Antibody Fv design against the NatC auxiliary subunit Naa38

The target was N-alpha-acetyltransferase 38, the NatC auxiliary subunit, from Schizosaccharomyces pombe.

Target sequence (residues cited without a chain label): MENGEILLTSWLNRSVHIEIFDERKFIGKFLCTDREGAAILSNTTEYNKGFSRALGLVVIPGKHIKSFSVRA

Starting Fv (residues labelled VH or VL, numbered sequentially along each chain): VH: QVQLVQSGAEVKKPGASVKVSCKASGYTFRYQAIHWVRQAPGQGLEWVGWILPGFGLTFYAQKFRGRVTMTRDTSISTAYMELSRLRSDDTAVYYCARSHLLIFAVMSGGDPWGRGTLVTVSS VL: QAVLTQPPSVSGAPGQRVTISCTGSSSNTVAGSDVHWYQQLPGTAPKLLIYENNKRPSGVPDRFSGSKSGTSASLAITGLQAEDEADYYCQSYDGSSESLVFGGGTQLTVL

Modelled complex:
């Protein structure tokens, strides 16, 4: 089937939803990744237990990522 | 222990370019953005842009697009800002500042700041 | 692009309390994003004073505090001392222009 690099490339510049293991959620534009699995998002909003804040650029190391999906 | 050491003062003529350096130490350079902020004499702080060193990603304030280039050399943990086609109103102290929080947000407050590099543009 | 408005100057006597306001022109900054505060002593680089609205870095005395409500943030300084005489800047993120925005700065004078 598709490998992970091809799928991630097709998601570049798309709005993505990332949940990390402490249950925070991040929605932003997927700019790039690195060989260690970090996700770089722009124009990102953090959602935490009903509160939200705009963070702009976010670097999420791959070891913290619980789920990664394309929004909508 | 975390330090940002900037290059020395520069005097330039209008139309020239200047390249300011910011050497980082005491932390992992790759994942924390370096912001460039300038302050003209007697004026407030003006954001120029950021670079994310591990990725070479940059974003420039609208006012500076087309004249500013931000680069880095990860082997020596150094960020650079180059400003071209200098005008007298580019005279300012140019600061680099590291985003305070580490992993999840680029701009969580600038900490630390470099001591600044005075760039004087005069004929 | 959003604007953060601060009073140009404030003053107070030693031991008094002063506040410095920072008001965003847009809901995309102060209301929707964190506010940070910097102290700039004469002739020096800015120093982070308050981050994420109300948190103090190590080494900042607790007589400095921050708060945020709606489109406005506030820096409070209690027990005012002569060494607090400086310029103070708020800073936030404007999601609509994807840019950092600084307030115009407030000159604090201790009388």
């Amino acid at each position: 089937m598709e490998n992970g690099e091809i799928l991630l490339t097709s998601w570049l510049n798309r709005s993505v939803h990332i949940e990390i293991f402490d249950e925070r959620k991040f929605i932003g534009k997927f700019l790039c990744t690195d060989r260690e699995g970090a996700a770089i998002l722009s124009n990102t909003t953090e959602y935490n237990k009903g509160f939200s804040r705009a963070l702009g650029l976010v670097v999420i190391p791959g070891k913290h990522i619980k789920s990664f999906s394309v929004r909508a | 222990q975390v330090q940002l050491v900037q290059s020395g003062a520069e005097v330039k003529k209008p139309g020239a370019s200047v390249k300011v350096s910011c050497k980082a130490s005491g932390y992992t350079f790759r994942y924390q953005a370096i912001h460039w902020v300038r302050q003209a004499p007697g004026q407030g702080l003006e954001w120029v842009g950021w670079i994310l060193p591990g990725f070479g990603l940059t974003f420039y304030a609208q006012k500076f697009r087309g004249r500013v280039t931000m680069t880095r050399d990860t082997s020596i943990s150094t960020a650079y800002m180059e400003l071209s086609r200098l005008r007298s109103d580019d005279t300012a102290v140019y600061y680099c500042a590291r985003s305070h929080l580490l992993i999840f947000a680029v701009m969580s407050g600038g900490d630390p700041w470099g001591r600044g590099t005075l760039v004087t543009v005069s004929s | 692009q959003a604007v953060l408005t601060q009073p140009p100057s404030v003053s107070g006597a030693p031991g008094q309390r002063v506040t410095i306001s920072c008001t965003g022109s847009s809901s995309n900054t102060v209301a929707g994003s964190d506010v940070h505060w910097y102290q700039q002593l004469p002739g020096t680089a800015p120093k982070l004073l308050i981050y994420e609205n109300n948190k103090r870095p190590s080494g900042v005395p607790d007589r400095f505090s921050g708060s945020k409500s709606g489109t406005s943030a506030s820096l409070a300084i209690t027990g005012l001392q002569a060494e607090d005489e400086a310029d103070y800047y708020c800073q936030s993120y404007d999601g609509s222009s994807e840019s950092l925005v600084f307030g115009g700065g407030t000159q604090l004078t201790v009388l």

No experiment stands behind these structures or binding outcomes; all are predictions.

1. The variant with methionine in place of both VH Val106 and VL Ser33, and histidine in place of VL Tyr93, was predicted to bind on par with the starting design. VH Met106 kept the backbone hydrogen bond to the target's Leu57 and also reached Val59. Both new VL side chains merely grazed the stretch from Ala54 to Gly56, where the originals had bonded or packed. Gains and losses may have cancelled, and the starting Fv remained the working design.

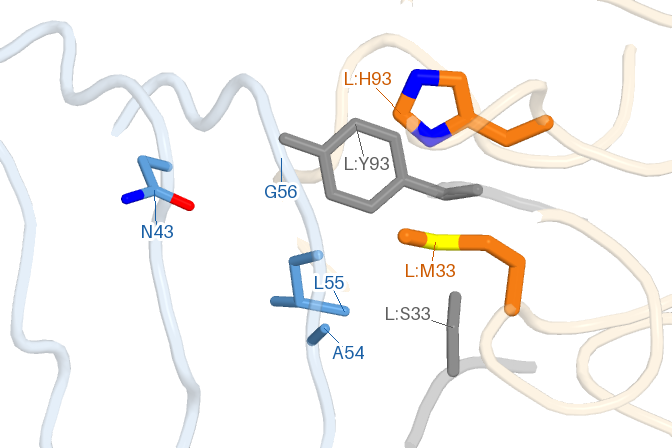
Histidine in place of VL Tyr93 and methionine in place of VL Ser33, with old side chains gray, new ones orange, and target Asn43, Ala54, Leu55 and Gly56 blue. In every panel, a dashed line is a polar contact in that particular model; some don't hold up in repeat predictions, and the text doesn't count them.

2. With tyrosine in place of VH Leu52, tryptophan in place of VH Phe104 and glutamine in place of VL Glu52, the Fv was modelled to be about as good a binder as the working design. The tryptophan reached Phe26 but left Pro61 and His64, the tyrosine kept Ile40 but not Val59, and the neutral glutamine gave up a salt bridge to Arg53. That bridge seemed dispensable in this combination. None of the replacements was kept.

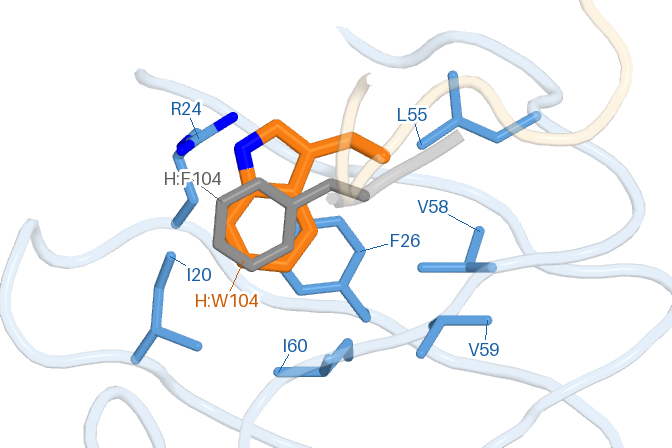
Tryptophan in place of VH Phe104, near target Ile20, Arg24, Phe26 and Ile60.

3. Engineered into the working design, asparagine in place of VH His100 and glutamate in place of VL Ala31 roughly preserved predicted binding. Neither position touched the target consistently, before or after. VH Ile103 lost its hold on Val59 and Pro61 at no evident net cost, and the working design stood.

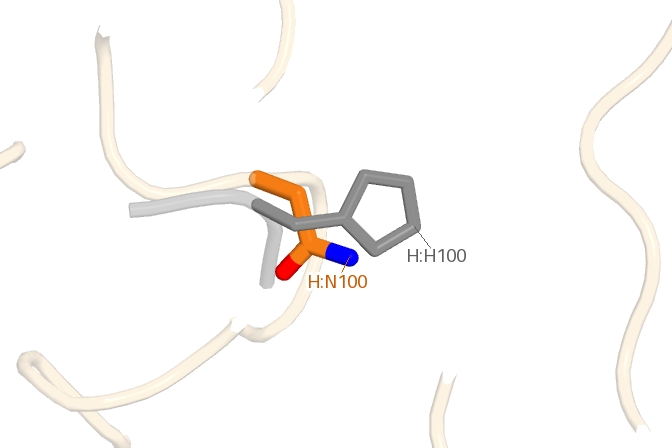
Asparagine in place of VH His100, with no target residue near enough to draw.

4. With histidine in place of VH Arg30, tryptophan in place of VH Phe104 and glutamate in place of VL Asp34, computed engagement remained about steady. The pose shifted and the arginine's salt bridge to target Asp34 disappeared, while the glutamate maintained the one to Arg53. The tryptophan lay against Ile20, Phe26 and Ile60 and took over VH Ile103's backbone bond to Val59, perhaps compensating. Nothing was carried forward.

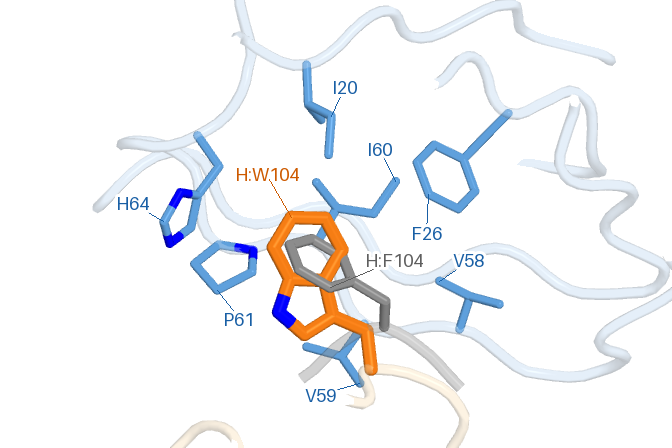
Tryptophan in place of VH Phe104, among target Ile20, Phe26, Val59, Ile60, Pro61 and His64.

5. The binder was modified through asparagine in place of VH Arg30 and leucine in place of VL Ser33, and its predicted affinity held about level. The pose moved, and the leucine traded a hydrogen bond to the Ala54 backbone for nonpolar contact. The salt bridge to target Asp34 was lost again, suggesting that it was not essential here. The working design stayed unchanged.

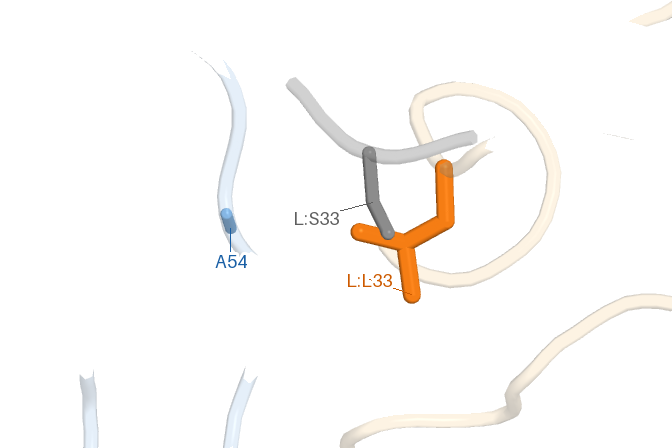
Leucine in place of VL Ser33, beside target Ala54.

6. The variant with aspartate in place of VH Gln32, serine in place of VL Thr29 and glycine in place of VL Val30 was predicted to bind more strongly, and became the working design. None of these residues, old or new, made lasting contact with the target, so the contacts did not explain the gain. An effect on loop shape or flexibility was possible.

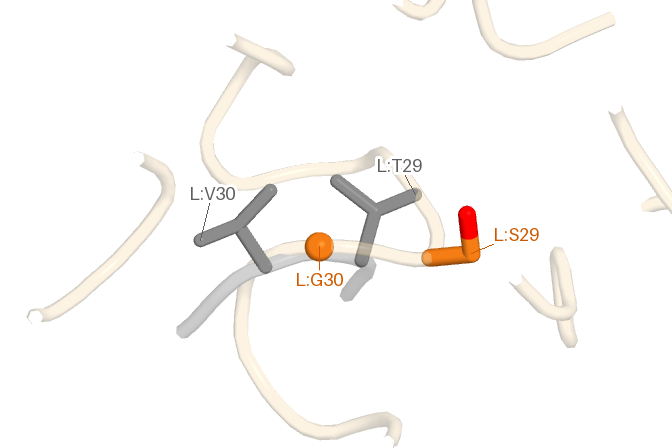
Glycine in place of VL Val30 and serine in place of VL Thr29, with no target residue close enough to show.

7. Leucine in place of VH Ile103, threonine in place of VH Val106 and glutamine in place of VL Asp34 made a worse predicted binder than the working design. The leucine lost contact with His64, and the threonine lost the backbone bond to Leu57. The glutamine offered Arg53 only a hydrogen bond where aspartate had paired with its charge. Any of these losses could have contributed, and the variant was dropped.

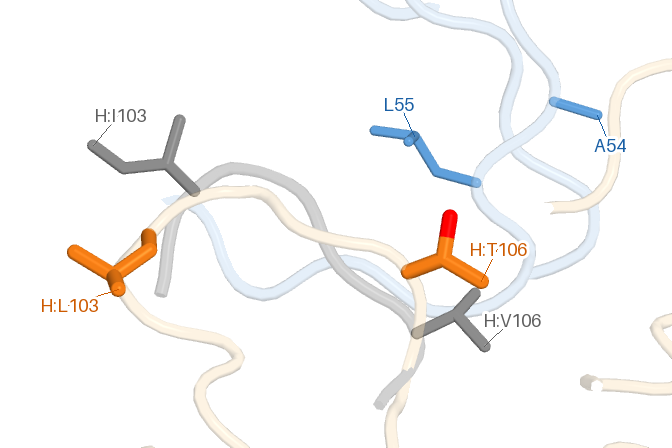
Leucine in place of VH Ile103 and threonine in place of VH Val106, near target Ala54 and Leu55, with the old binder laid onto the new pose.

8. Introduced together, lysine in place of VH Tyr31 and glutamine in place of VH Ile103 probably loosened modelled binding, and were not kept. The tyrosine had hydrogen-bonded to target Asp34 and covered Ala38 and Val59, whereas the lysine paired with Glu36. The glutamine left His64 to bond with Arg24 and Arg53. These polar links, which compete with water, may not have repaid the lost packing.

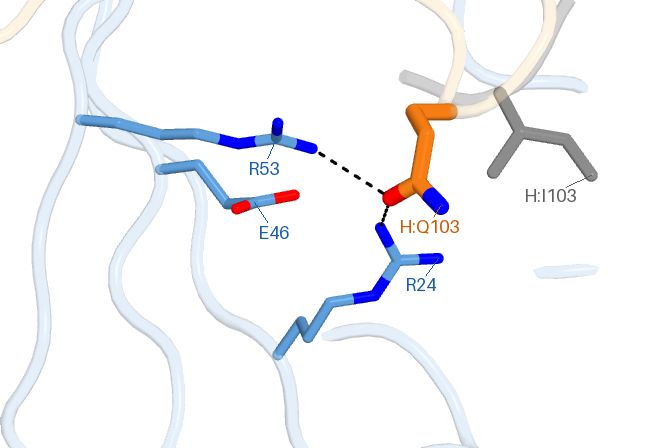
Glutamine in place of VH Ile103, near target Arg24, Glu46 and Arg53, with the old binder superimposed on the new pose.

9. With tryptophan in place of VH Leu52 and asparagine in place of both VH Phe55 and VL Gly95, predicted engagement faded sharply, and the variant was discarded. The original VH pair had covered Cys32, Asp34, Ile40 and Val59 on the target, while the glycine had only brushed Asn43. The variant could not be placed reliably, so crowding or lost hydrophobic cover around Ile40 remained a conjecture.

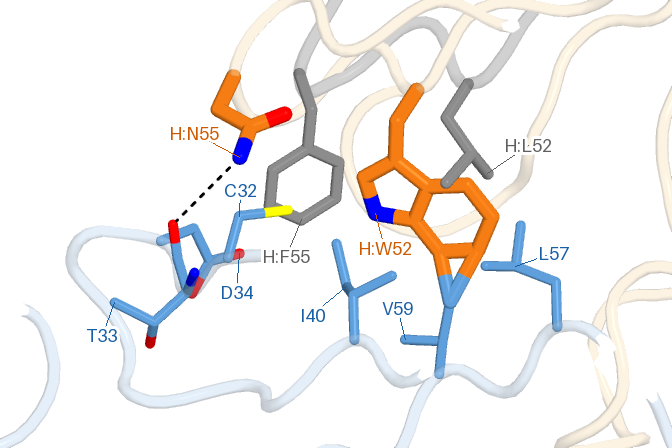
Asparagine in place of VH Phe55 and tryptophan in place of VH Leu52, with target Cys32, Asp34, Ile40 and Val59.

10. The Fv with leucine in place of VH Phe29, histidine in place of VH Phe104 and arginine in place of VL Gly32 was computed to be a better binder, and became the working design. The arginine kept the backbone bond to Ala54 and added a hydrogen bond to Ser52, while VH Trp50 gained contact with Leu31. The histidine gave up packing against Ile20 and Arg24, and VH position 29 stayed out of contact. The new contacts may have helped, but no single replacement could be credited.

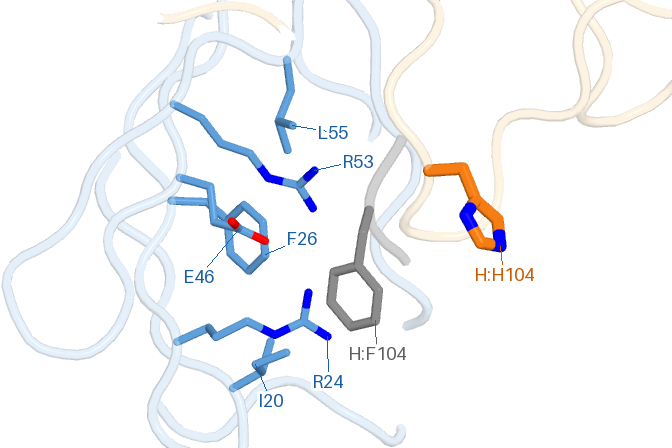
Histidine in place of VH Phe104, with target Ile20, Arg24, Phe26 and Arg53.

11. The binder next received methionine in place of VH Leu52, valine in place of VL Arg32 and serine in place of VL Tyr93, and its predicted affinity fell steeply. The methionine touched Ile40 instead of Leu57, and the valine lost the Ser52 bond. The serine, presumably too short, reproduced neither the tyrosine's bond to Asn43 nor its packing against Ala54 and Gly56. All three were set aside.

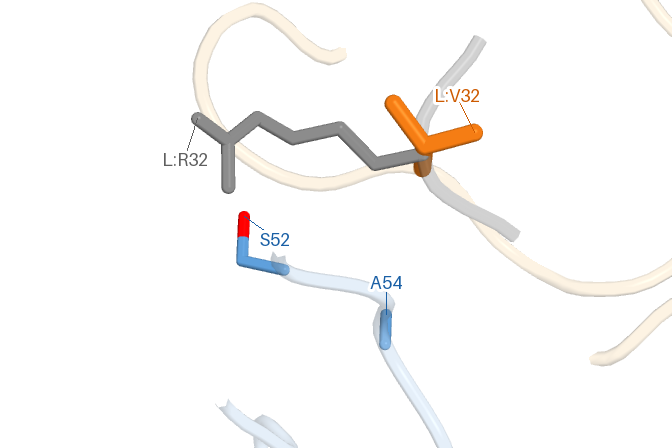
Valine in place of VL Arg32, beside target Ser52 and Ala54.

12. The variant with aspartate in place of VH Ile103, threonine in place of VH Met107 and tryptophan in place of VL Tyr93 was expected to bind far more weakly, and was dropped. By now the isoleucine rested against Phe26, Ile60 and Pro61, with a backbone bond to Val59. In a shifted pose, the aspartate paired with Arg24 but sat near Glu46, a likely repulsion. The threonine gained contact with Leu55, while the tryptophan retained only Gly56. VH Tyr31 also lost its hold on target Asp34.

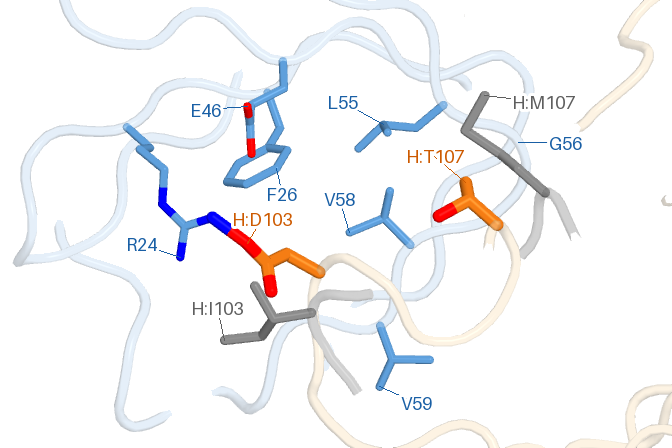
Aspartate in place of VH Ile103 and threonine in place of VH Met107, near target Arg24, Phe26, Glu46 and Leu55.

13. Histidine in place of VH Arg30, asparagine in place of VH Tyr31 and arginine in place of VH Val106 gave a worse modelled binder, which was not retained. The histidine and asparagine only skimmed target Asp34, forfeiting a salt bridge, a hydrogen bond and the ring's packing. The new arginine bonded to the backbone of Leu55 and Leu57, where valine had made no stable contact. Since VH His30 had been tolerated in round 4, the tyrosine seemed the more important loss.

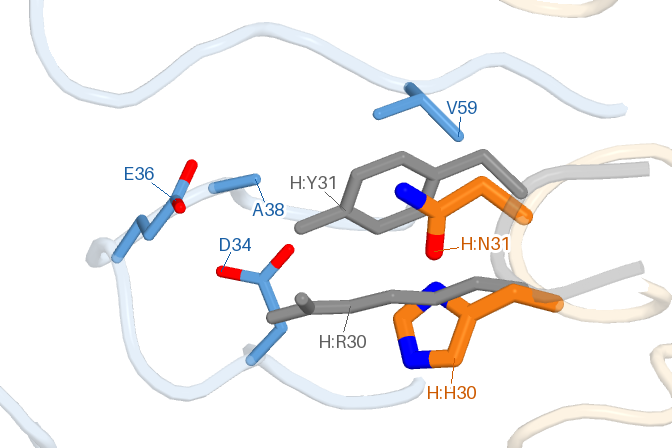
Asparagine in place of VH Tyr31 and histidine in place of VH Arg30, with target Asp34, Glu36, Ala38 and Val59.

14. Built into the working design, glutamine in place of both VH Ser99 and VH Leu102 tightened predicted binding, and both replacements were carried forward. VH position 99 made no consistent contact in either form, and VH Gln102 only grazed Val59 and Pro61, where leucine had packed. VH Leu52 moved from target Leu57 to Ile40. These changes offered no clear reason for the gain.

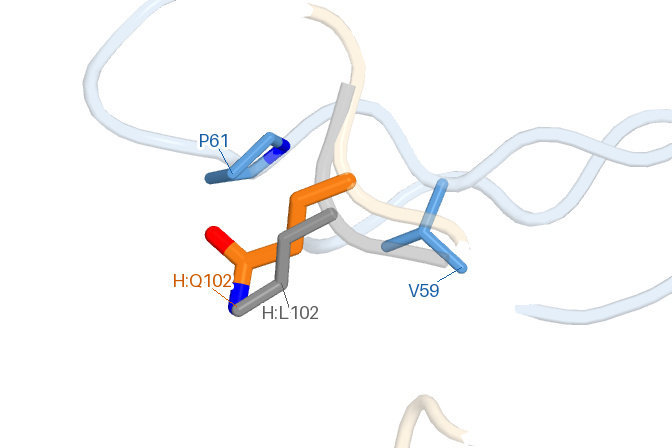
Glutamine in place of VH Leu102, beside target Val59 and Pro61.

15. With tryptophan in place of both VH Phe55 and VH Leu101, and tyrosine in place of VH Val106, computed engagement dropped greatly. VH Trp55 exchanged target Asp34 for Val59. VH Trp101 kept its backbone bond but lost packing against Val58 and Val59, and the tyrosine bonded to Leu55 but left Val58. VH Arg30 and VH Tyr31 both lost their bonds to target Asp34, suggesting that the added bulk disturbed neighbouring loops. The working design stood.

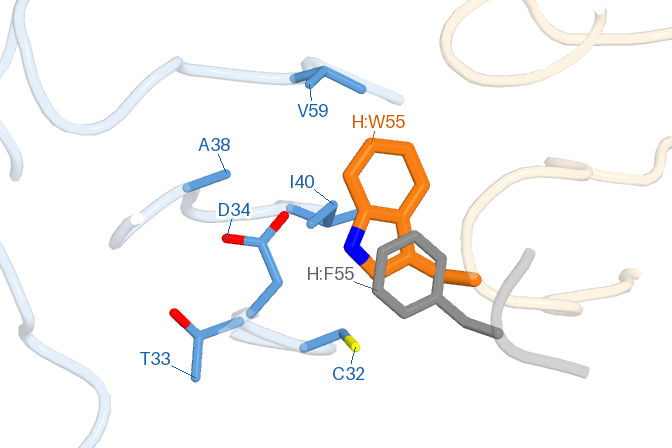
Tryptophan in place of VH Phe55, near target Cys32, Asp34, Ile40 and Val59.

16. The binder was altered through valine in place of VH Gln102, leucine in place of VL Arg32 and tryptophan in place of VL Ser33, and its expected affinity fell. The valine restored packing against Val59 and Pro61, the leucine added contacts with Ser52 and Arg53, and the tryptophan, like serine, hardly met Ala54. Elsewhere, VH Leu52 left Ile40, VH Phe55 left target Asp34 and VL Tyr93 left Ala54, possibly outweighing the local gains. None was adopted.

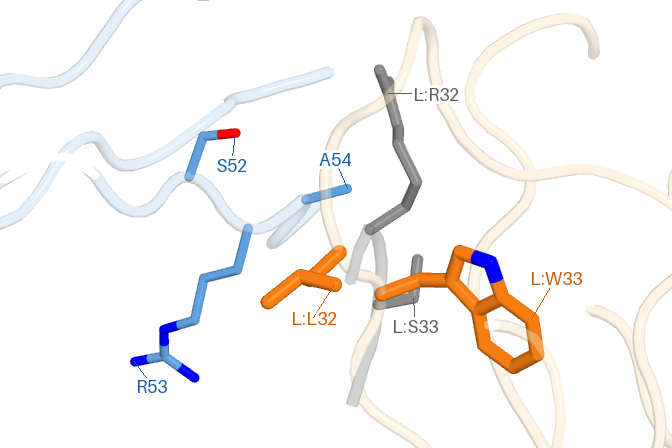
Leucine in place of VL Arg32 and tryptophan in place of VL Ser33, beside target Ser52, Arg53 and Ala54.

17. The variant with glutamine in place of VH Asp32, glycine in place of VL Arg32 and aspartate in place of VL Glu98 was predicted to bind far more weakly, and was rejected. The first two replacements restored starting residues without changing their direct contacts. The shorter aspartate no longer reached Asn43, and VH packing against target Leu31, Ile40 and Leu57 thinned. The reverted residues may have been supporting the loops indirectly, though their effects could not be separated from the aspartate's.

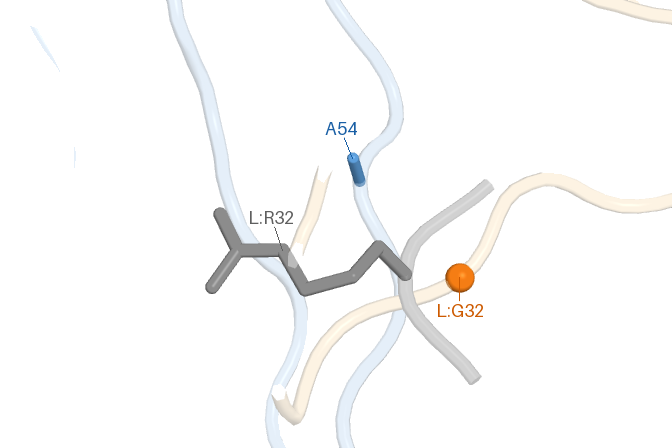
Glycine in place of VL Arg32, beside target Ala54.

The best design was that of round 14, predicted to bind far better than the start. It carried Leu29, Asp32, Gln99, Gln102 and His104 in VH, and Ser29, Gly30 and Arg32 in VL.

Final sequence: VH: QVQLVQSGAEVKKPGASVKVSCKASGYTLRYDAIHWVRQAPGQGLEWVGWILPGFGLTFYAQKFRGRVTMTRDTSISTAYMELSRLRSDDTAVYYCARQHLQIHAVMSGGDPWGRGTLVTVSS VL: QAVLTQPPSVSGAPGQRVTISCTGSSSNSGARSDVHWYQQLPGTAPKLLIYENNKRPSGVPDRFSGSKSGTSASLAITGLQAEDEADYYCQSYDGSSESLVFGGGTQLTVL

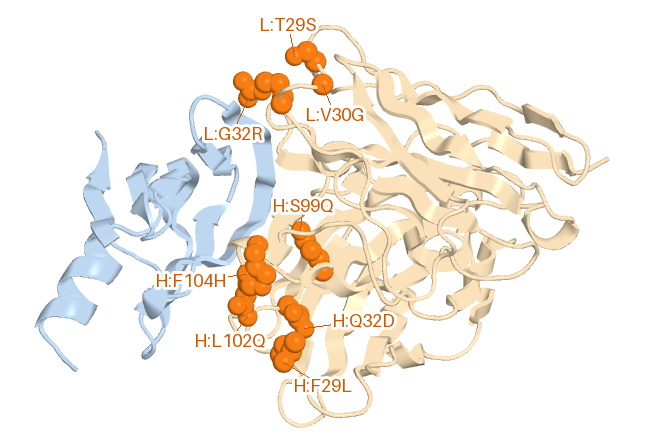
The final complex, with the target pale blue, the binder pale orange and side chains that differ from the start as orange spheres.

The predictions favored a binder that covered the target's strand from Leu55 to Ile60 with medium-sized aliphatic side chains. VH Leu101, VH Ile103 and VH Val106 did this, the first two also bonding to the Val59 backbone. Alongside them, VH Trp50, VH Leu52, VH Phe55 and VH Leu57 covered target Leu31, Cys32, Ile40 and Leu57. Tyrosine suited VH position 31 and VL position 93, combining ring packing with hydrogen bonds to target Asp34 and Asn43 respectively.

Complementary charges bordered this surface: VH Arg30 met target Asp34, and VL Asp34 and VL Glu52 met Arg53, although individual salt bridges sometimes appeared expendable. Arginine was favored at VL position 32, even though every alternative kept its backbone bond to Ala54.

The predictions disfavored variants with polar residues at VH position 103, several enlarged aromatics at once, or no ring at VH positions 31 or 55. Serine and tryptophan at VL position 93 also accompanied large losses, whereas histidine was tolerated. Because replacements always came in groups, these preferences remained inferences. Most retained replacements made little direct contact, so the favored course was to preserve the hydrophobic and tyrosine anchors while varying the loop residues around them.